Side-chain changes in a minibinder against a Salibaculum phasin domain protein

A helical surface rich in methionine, leucine and aromatic residues, with charges scattered among them, poses a problem of balance: a binder has to cover the greasy patches without leaving polar groups stranded. The target here was such a surface, on a phasin domain-containing protein from Salibaculum, and the binder was a 64-residue minibinder with two helices. All structures and outcomes were computed, and none was tested in the laboratory.

Target sequence: MTKKDKTADDPMGQVSEMMAQWQKMGLGAMNNMGAGWMEAMSDMGSEWLHFVSERVAKDVDFQHKLLHAKSPQDIQKIQSEFFQAAVDDYANETGKMVQLSRKVFEPDKDDG

Starting binder: SISRRERVEIIVATLAAEYSMYVRLAENAGLPPEVVRLIGEYTKGILAELVRRVLREEEEEEEQ

Folding the sequences together gives this model.
Amino acid sequence: MTKKDKTADDPMGQVSEMMAQWQKMGLGAMNNMGAGWMEAMSDMGSEWLHFVSERVAKDVDFQHKLLHAKSPQDIQKIQSEFFQAAVDDYANETGKMVQLSRKVFEPDKDDG
Amino acid sequence: SISRRERVEIIVATLAAEYSMYVRLAENAGLPPEVVRLIGEYTKGILAELVRRVLREEEEEEEQ
């Protein structure tokens, strides 16, 4: 029976399914890349899950604010501020992910 | 004034741009290929769920 699958209808449930897929991918890569790769995948998966969970909450808040905005000027301001914050969040998260991926290959071997 | 439908369109366009940017940032940052692929696939899934959420909320209001 296909009951109402809350993970399929809820953005946060989608995030949880992605984490499970991420963990399975890390296990498969371990067979090819070894334990160091699995640790890096686990660290990156945990960081990304946390980030996506917070981003989804902000995206939902943005939807609510925009649906209830009173003027076109408020809509433009809400959209602009949301997108600027999102750019900063994603750039910061990408940097964290890169640092995590580099720990597997050359941690602090060449600081240049 | 801006209708509810137009607000939904703005929301969808803004979220689509946000999630497309994240995929591009991950690709340009040089993340491992398996990570980039997973991010890309599930970014589309997250976007789709967020869009369905706002459309469902709008439809429920119209049906009342």
């Amino acid at each position: 029976m296909t009951k109402k699958d809350k993970t399929a209808d809820d953005p946060m449930g989608q995030v949880s399914e992605m984490m499970a897929q991420w963990q399975k991918m890390g296990l498969g890569a371990m067979n090819n890349m070894g334990a160091g790769w699995m640790e890096a995948m686990s660290d990156m998966g945990s960081e990304w899950l946390h980030f996506v969970s917070e981003r989804v909450a902000k995206d939902v808040d943005f939807q609510h604010k925009l649906l209830h905005a009173k003027s076109p000027q408020d809509i433009q301001k809400i959209q602009s501020e949301f997108f600027q914050a999102a750019v900063d969040d994603y750039a910061n998260e990408t940097g964290k992910m890169v640092q995590l991926s580099r720990k597997v290959f050359e941690p602090d071997k060449d600081d240049g | 004034s801006i209708s509810r439908r137009e607000r939904v369109e703005i929301i969808v366009a803004t979220l689509a741009a946000e999630y497309s940017m994240y995929v591009r940032l991950a690709e340009n940052a040089g993340l491992p290929p398996e990570v980039v692929r997973l991010i890309g696939e599930y970014t589309k899934g997250i976007l789709a769920e967020l869009v369905r959420r706002v459309l469902r909320e709008e439809e429920e209001e119209e049906e009342q």

Every change was made in the binder. Each variant was compared with the working design, the best found up to that point, which was replaced only when a variant improved on it.

Variant 1. Gly45Arg, in helix 2, was predicted to stabilize the complex. Glycine had only grazed the target's Gln14, whereas arginine lay against it and formed a salt bridge with the target's Glu17. The gain probably came from reaching that acid, perhaps helped by arginine's greater preference for helices. This became the working design.

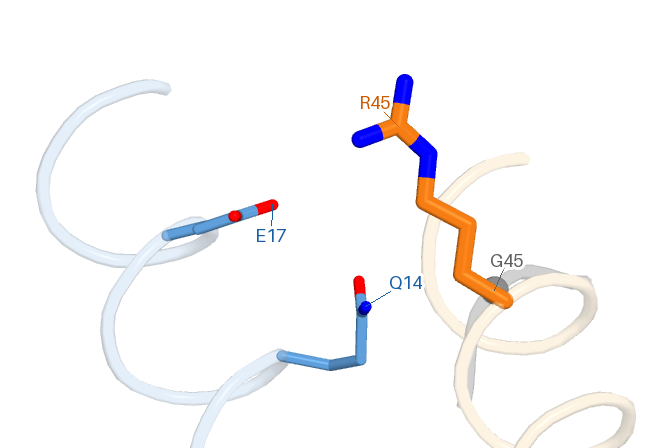
Gly45Arg beside target Gln14 and Glu17, with the old side chain gray, the new one orange and the target's residues blue. Throughout, dashed lines are the polar contacts of just the one model drawn; some don't hold up in repeat predictions, and the text doesn't count them.

Variant 2. Leu50Arg, further along helix 2, was computed to be unfavorable. Leucine had rested against the target's Pro11 and Asp59, with a backbone hydrogen bond to Gln63. Arginine gave these up and touched Val60, forming no salt bridge with Asp59. A compact nonpolar group seemed to suit this spot better.

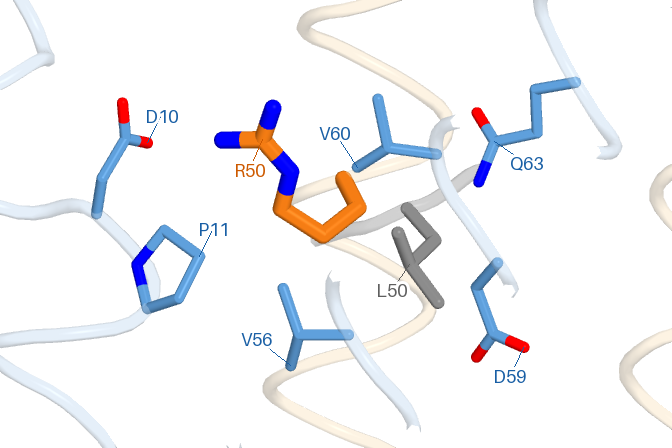
Leu50Arg with target Asp10, Pro11, Val56, Asp59, Val60 and Gln63.

Variant 3. Leu38Ser/Ile46Phe, both in helix 2, was predicted to destabilize the complex greatly. Leu38 had touched the target's Gln21, Trp22, Met25 and Trp48, while serine kept only Trp22, adding a hydrogen bond to it. Phe46 exchanged the target's Met18 and Val56 for Val52. Lost nonpolar contact, an awkwardly fitting ring or both could have been responsible.

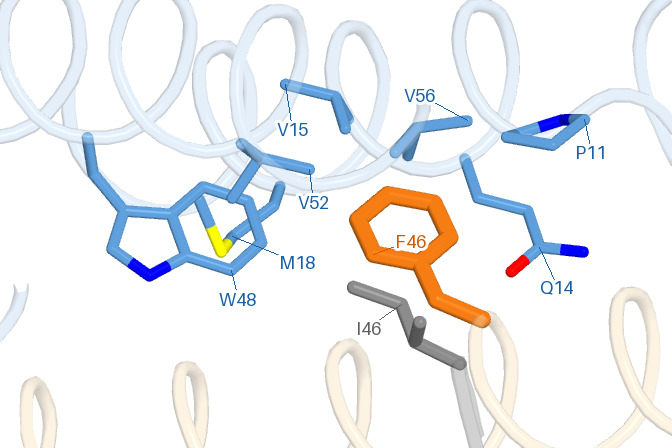
Ile46Phe with target Pro11, Gln14, Val15, Met18, Trp48, Val52 and Val56.

Variant 4. Leu38Ala was computed to be about neutral, so leucine stayed. Alanine kept only the target's Trp48, while the binder's Tyr42 shifted toward Trp48 and Val52. Bulk at position 38 thus appeared dispensable, which pointed to serine's polarity or to Phe46 as the trouble in variant 3.

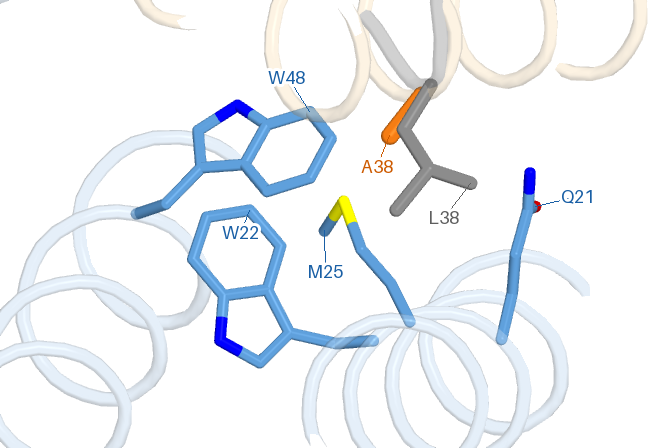
Leu38Ala with target Gln21, Trp22, Met25 and Trp48.

Variant 5. Glu18Asp, in helix 1, proved strongly unfavorable in the calculation. Both acids formed a salt bridge with the target's Arg55 and a hydrogen bond with Tyr90, and both sat near the like-charged Asp59. The shorter aspartate lost touch with the target's Phe83 and Ala86. Keeping the charge was not enough: glutamate's reach and better fit to a helix may both have mattered.

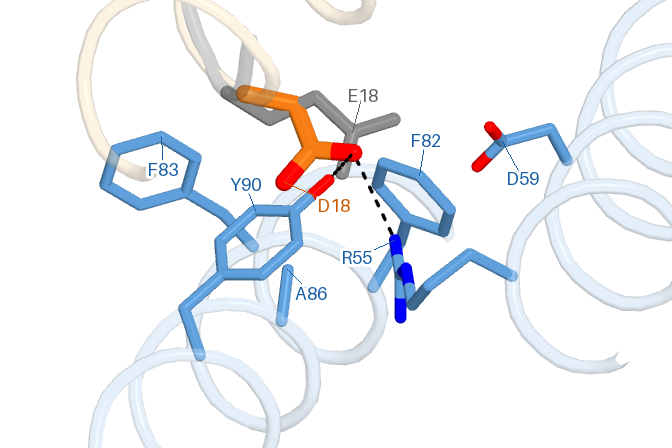
Glu18Asp with target Arg55, Asp59, Phe82, Phe83, Ala86 and Tyr90.

Variant 6. Leu25Phe, in helix 1, left predicted stability essentially unchanged and was not kept. The ring retained leucine's contact with the target's Tyr90 and also reached Val87, Ala91 and Thr94. There seemed to be room for it, but touching more residues brought no evident benefit.

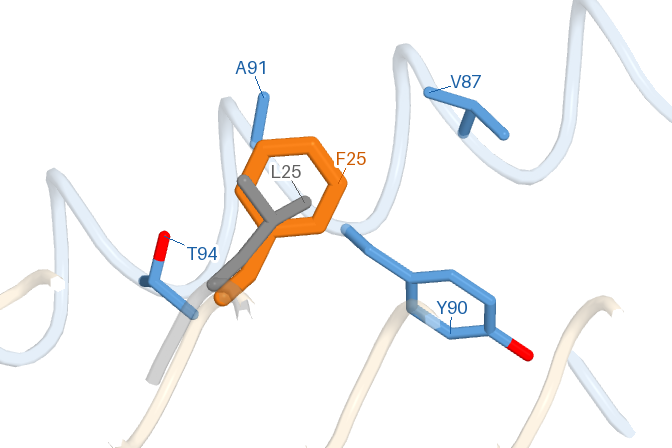
Leu25Phe with target Val87, Tyr90, Ala91 and Thr94.

Variant 7. Arg4Glu, early in helix 1, made little computed difference. Arginine had leaned on the target's Leu67 and hydrogen-bonded to its backbone, while glutamate hardly reached it. Tolerance of a reversed charge suggested that this edge contact contributed little.

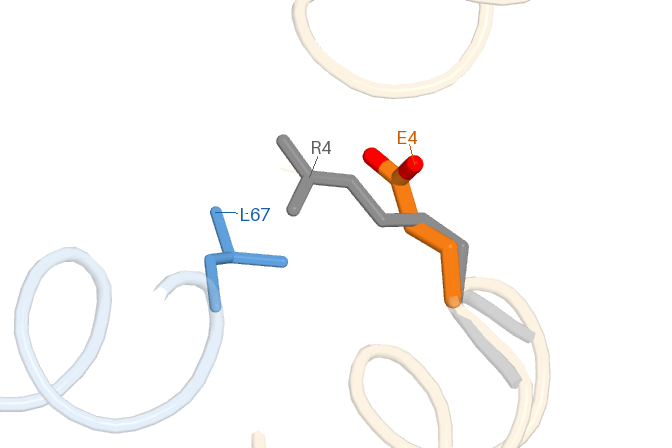
Arg4Glu beside target Leu67.

Variant 8. Tyr42Leu, in helix 2, was predicted neither to stabilize nor to destabilize the complex appreciably. Tyrosine had lain along the target's Glu17, Met18 and Gln21, and leucine kept Met18 and found Trp48. One hydrophobic arrangement apparently substituted for another, and tyrosine stayed.

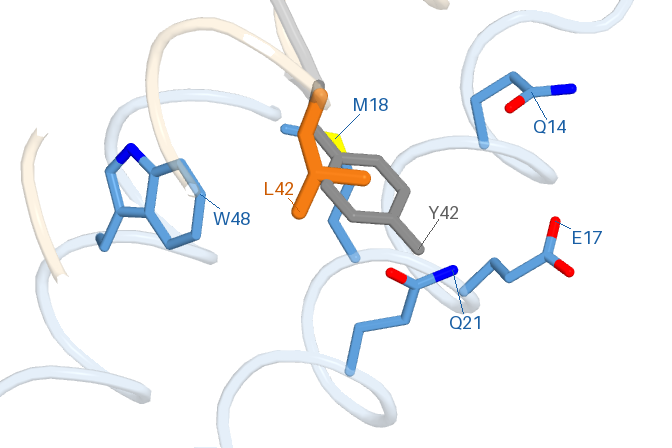
Tyr42Leu with target Gln14, Glu17, Met18, Gln21 and Trp48.

Variant 9. Leu25Val/Glu49Asn, one change in each helix, was computed to be unfavorable. Valine kept the target's Tyr90 and added Thr94. Asparagine stayed by the target's Asp9 and Pro11 but lost Asp10 and Gln14. Both newcomers are shorter and less suited to helices than the residues they replaced, a possible cost that could not be assigned to either.

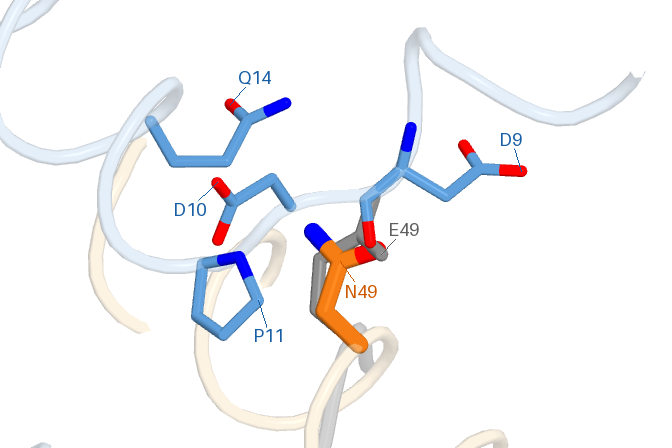
Glu49Asn with target Asp9, Asp10, Pro11 and Gln14.

Variant 10. Ile11Gln/Ala29Trp, both in helix 1, was predicted to destabilize the complex severely. Ile11 had nestled among the target's Phe62, Gln63, Leu66 and Leu67, and Ala29 had just brushed Thr94 and Val98. The variant could not be placed reliably on the target, so its contacts were unknown. A polar amide in a greasy patch and crowding by tryptophan were both plausible causes.

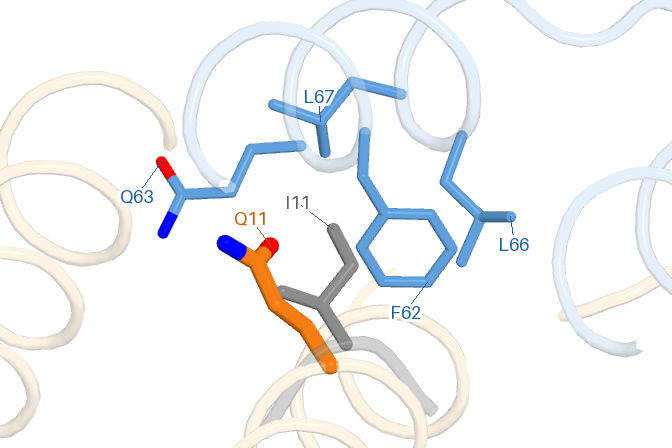
Ile11Gln, with the variant laid onto the earlier design's pose, beside target Phe62, Gln63, Leu66 and Leu67.

Variant 11. Arg7Tyr, in helix 1, came out as unfavorable in the calculation. Arginine had hydrogen-bonded to the backbone of the target's Leu66, Leu67 and Ala69, where a helix ends. Tyrosine kept the contacts with Leu67 and Ile75 but made none of those bonds. The binder's Ile10 and Val54 also lost contacts, so the rigid ring may have disturbed its surroundings.

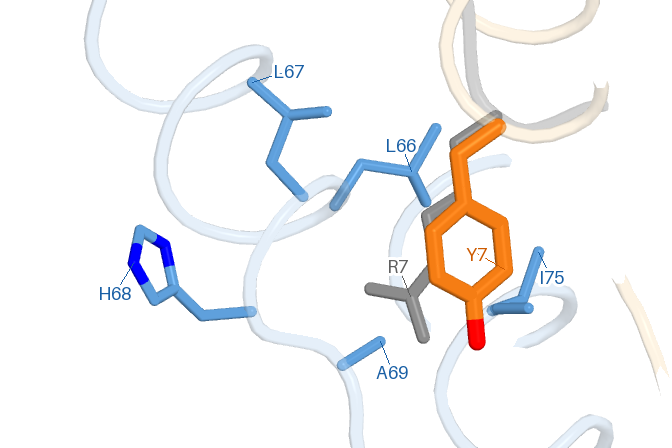
Arg7Tyr with target Leu66, Leu67, His68, Ala69 and Ile75.

Variant 12. Ala26His/Tyr42Lys, spanning both helices, was computed to be highly unfavorable. Ala26 had scarcely met the target's Thr94, and histidine reached Met97. Lys42 traded the target's Glu17 and Gln21 for Trp48 and kept Met18, just as the tolerated leucine had. Its charge among nonpolar residues, or histidine's bulk, might have caused the loss.

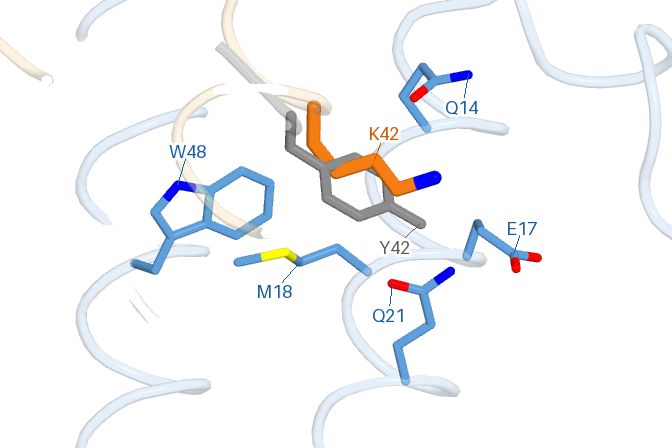
Tyr42Lys with target Gln14, Glu17, Met18, Gln21 and Trp48.

Variant 13. Arg7Val had almost no predicted effect on stability and was not adopted. Valine touched the target's Leu66 and Leu67 without any of arginine's hydrogen bonds. Those bonds therefore seemed replaceable, and tyrosine's penalty in variant 11 more likely reflected its size or shape.

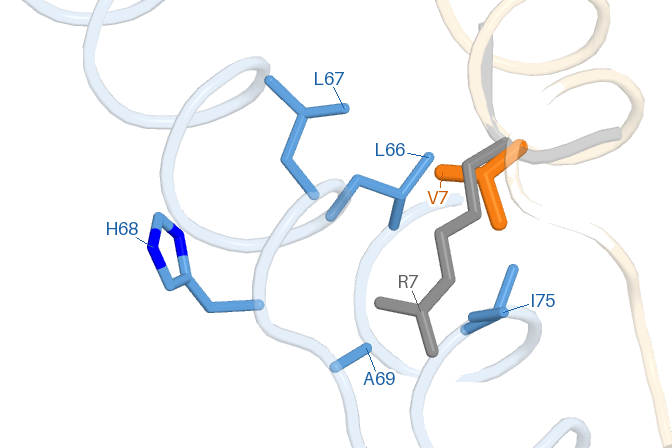
Arg7Val with target Leu66, Leu67, His68, Ala69 and Ile75.

Variant 14. Tyr22Lys, in helix 1, was predicted to destabilize the complex. Tyrosine had hydrogen-bonded to the target's Trp48 and touched Phe51, Tyr90 and Thr94. Lysine lay against Trp48 and Tyr90 without that bond. Placing a charge in this aromatic cluster, with no salt bridge to offset it, was probably costly.

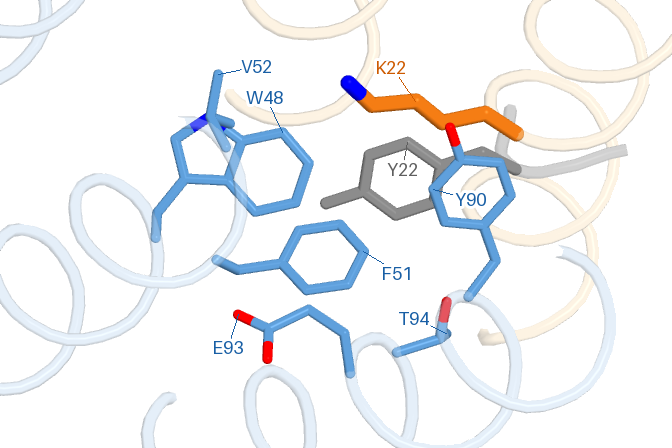
Tyr22Lys with target Trp48, Phe51, Val52, Tyr90, Glu93 and Thr94.

Variant 15. Glu49Lys, in helix 2, was roughly neutral by computation, so glutamate remained. Lysine kept the target's Asp9, Pro11 and Gln14, lost Asp10 and hydrogen-bonded to the backbone of Ala8. The binder's Arg56 also gained a salt bridge with Asp9. Better charge matching brought no clear gain, perhaps because this end of the target was mobile and exposed to water.

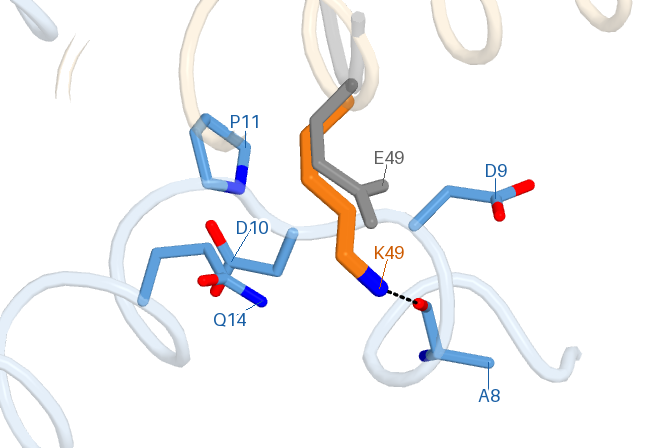
Glu49Lys with target Ala8, Asp9, Asp10, Pro11 and Gln14.

Variant 16. Tyr22Pro/Glu41Arg, in helices 1 and 2 respectively, was computed to be favorable. Proline gave up tyrosine's hydrogen bond and sat against the target's Trp48 and Tyr90, as lysine had, but without a charge. The binder's Leu25 now reached Trp48 and its Met21 reached Tyr90. Proline usually disrupts helices, but here a small residue or a local bend may have let its neighbors settle closer. Position 41 made no lasting target contact before or after, though an indirect effect was possible, so neither change could take sole credit. The pair entered the working design.

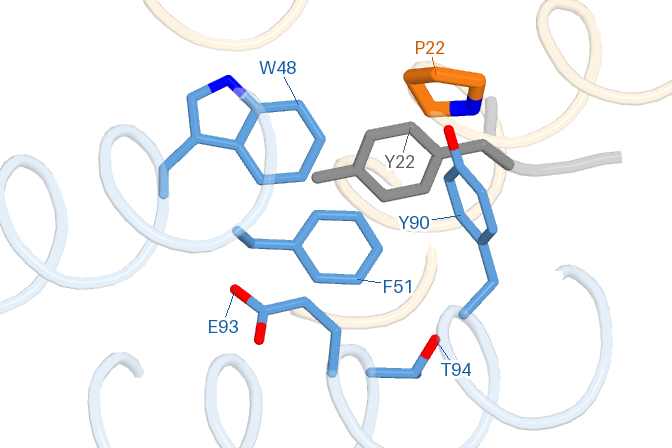
Tyr22Pro with target Trp48, Phe51, Tyr90, Glu93 and Thr94.

Variant 17. Leu25Phe/Val35Ile, one change in each helix, was predicted to destabilize the complex. Leu25 had by now been touching the target's Trp48, Glu93, Thr94 and Met97. Phenylalanine turned instead to Val87, Tyr90 and Ala91, and the binder's Ala29 lost its contacts with the target's Met97, Val98 and Ser101. Ile35 kept the target's Trp22 but exchanged Met25 for Met41 and Met44. The ring tolerated in variant 6 may have fitted this altered setting less well, although isoleucine could also have been responsible.

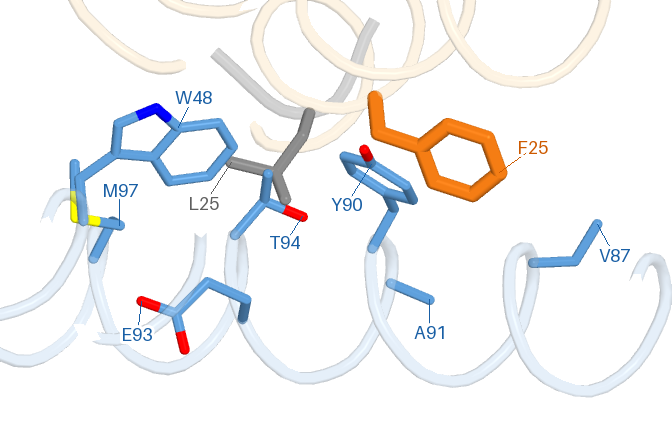
Leu25Phe with target Trp48, Val87, Tyr90, Ala91, Glu93, Thr94 and Met97.

The best design overall was variant 16, carrying Tyr22Pro/Glu41Arg/Gly45Arg. It was computed to be far more favorable than the starting binder, with a confidently modelled interface.

Final binder: SISRRERVEIIVATLAAEYSMPVRLAENAGLPPEVVRLIGRYTKRILAELVRRVLREEEEEEEQ

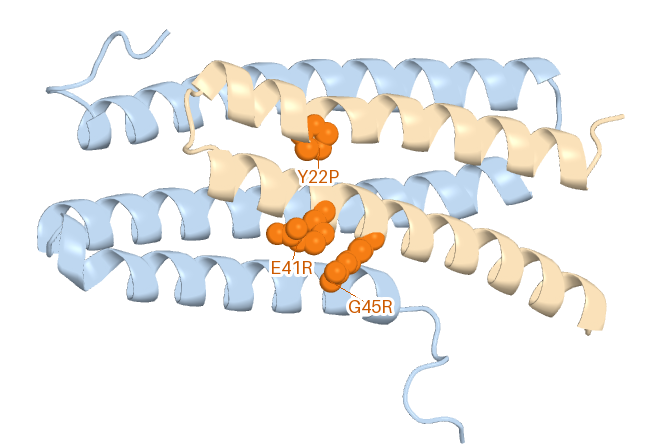
The whole final complex, with the target pale blue, the binder pale orange and the side chains that differ from the start as orange spheres.

Against this target, the predictions favored long charged side chains at two binder positions: Glu18, reaching the target's Arg55 and Tyr90, and Arg45, reaching its Glu17. They also favored nonpolar Leu50 over arginine beside the target's Pro11. Ile11 in the patch around the target's Phe62, Leu66 and Leu67, and Ile46 on helix 2, looked worth keeping, though each was changed only as part of a pair. Beside the target's Trp48 and Tyr90, the preferred arrangement was uncharged Pro22 with Leu25 nearby, found together with Arg41.

The predictions allowed more freedom elsewhere on the binder, accepting either charge at positions 4 and 49, valine at 7, alanine at 38 and leucine at 42. They argued against aspartate at 18, tyrosine at 7, lysine at 22 and arginine at 50, and, less certainly, against bulky replacements at 26, 29 and 46 or polar ones at 11, 38 and 42. Overall they favored side chains whose length and shape suited their surroundings, while extra contacts alone were a poor guide to predicted stability.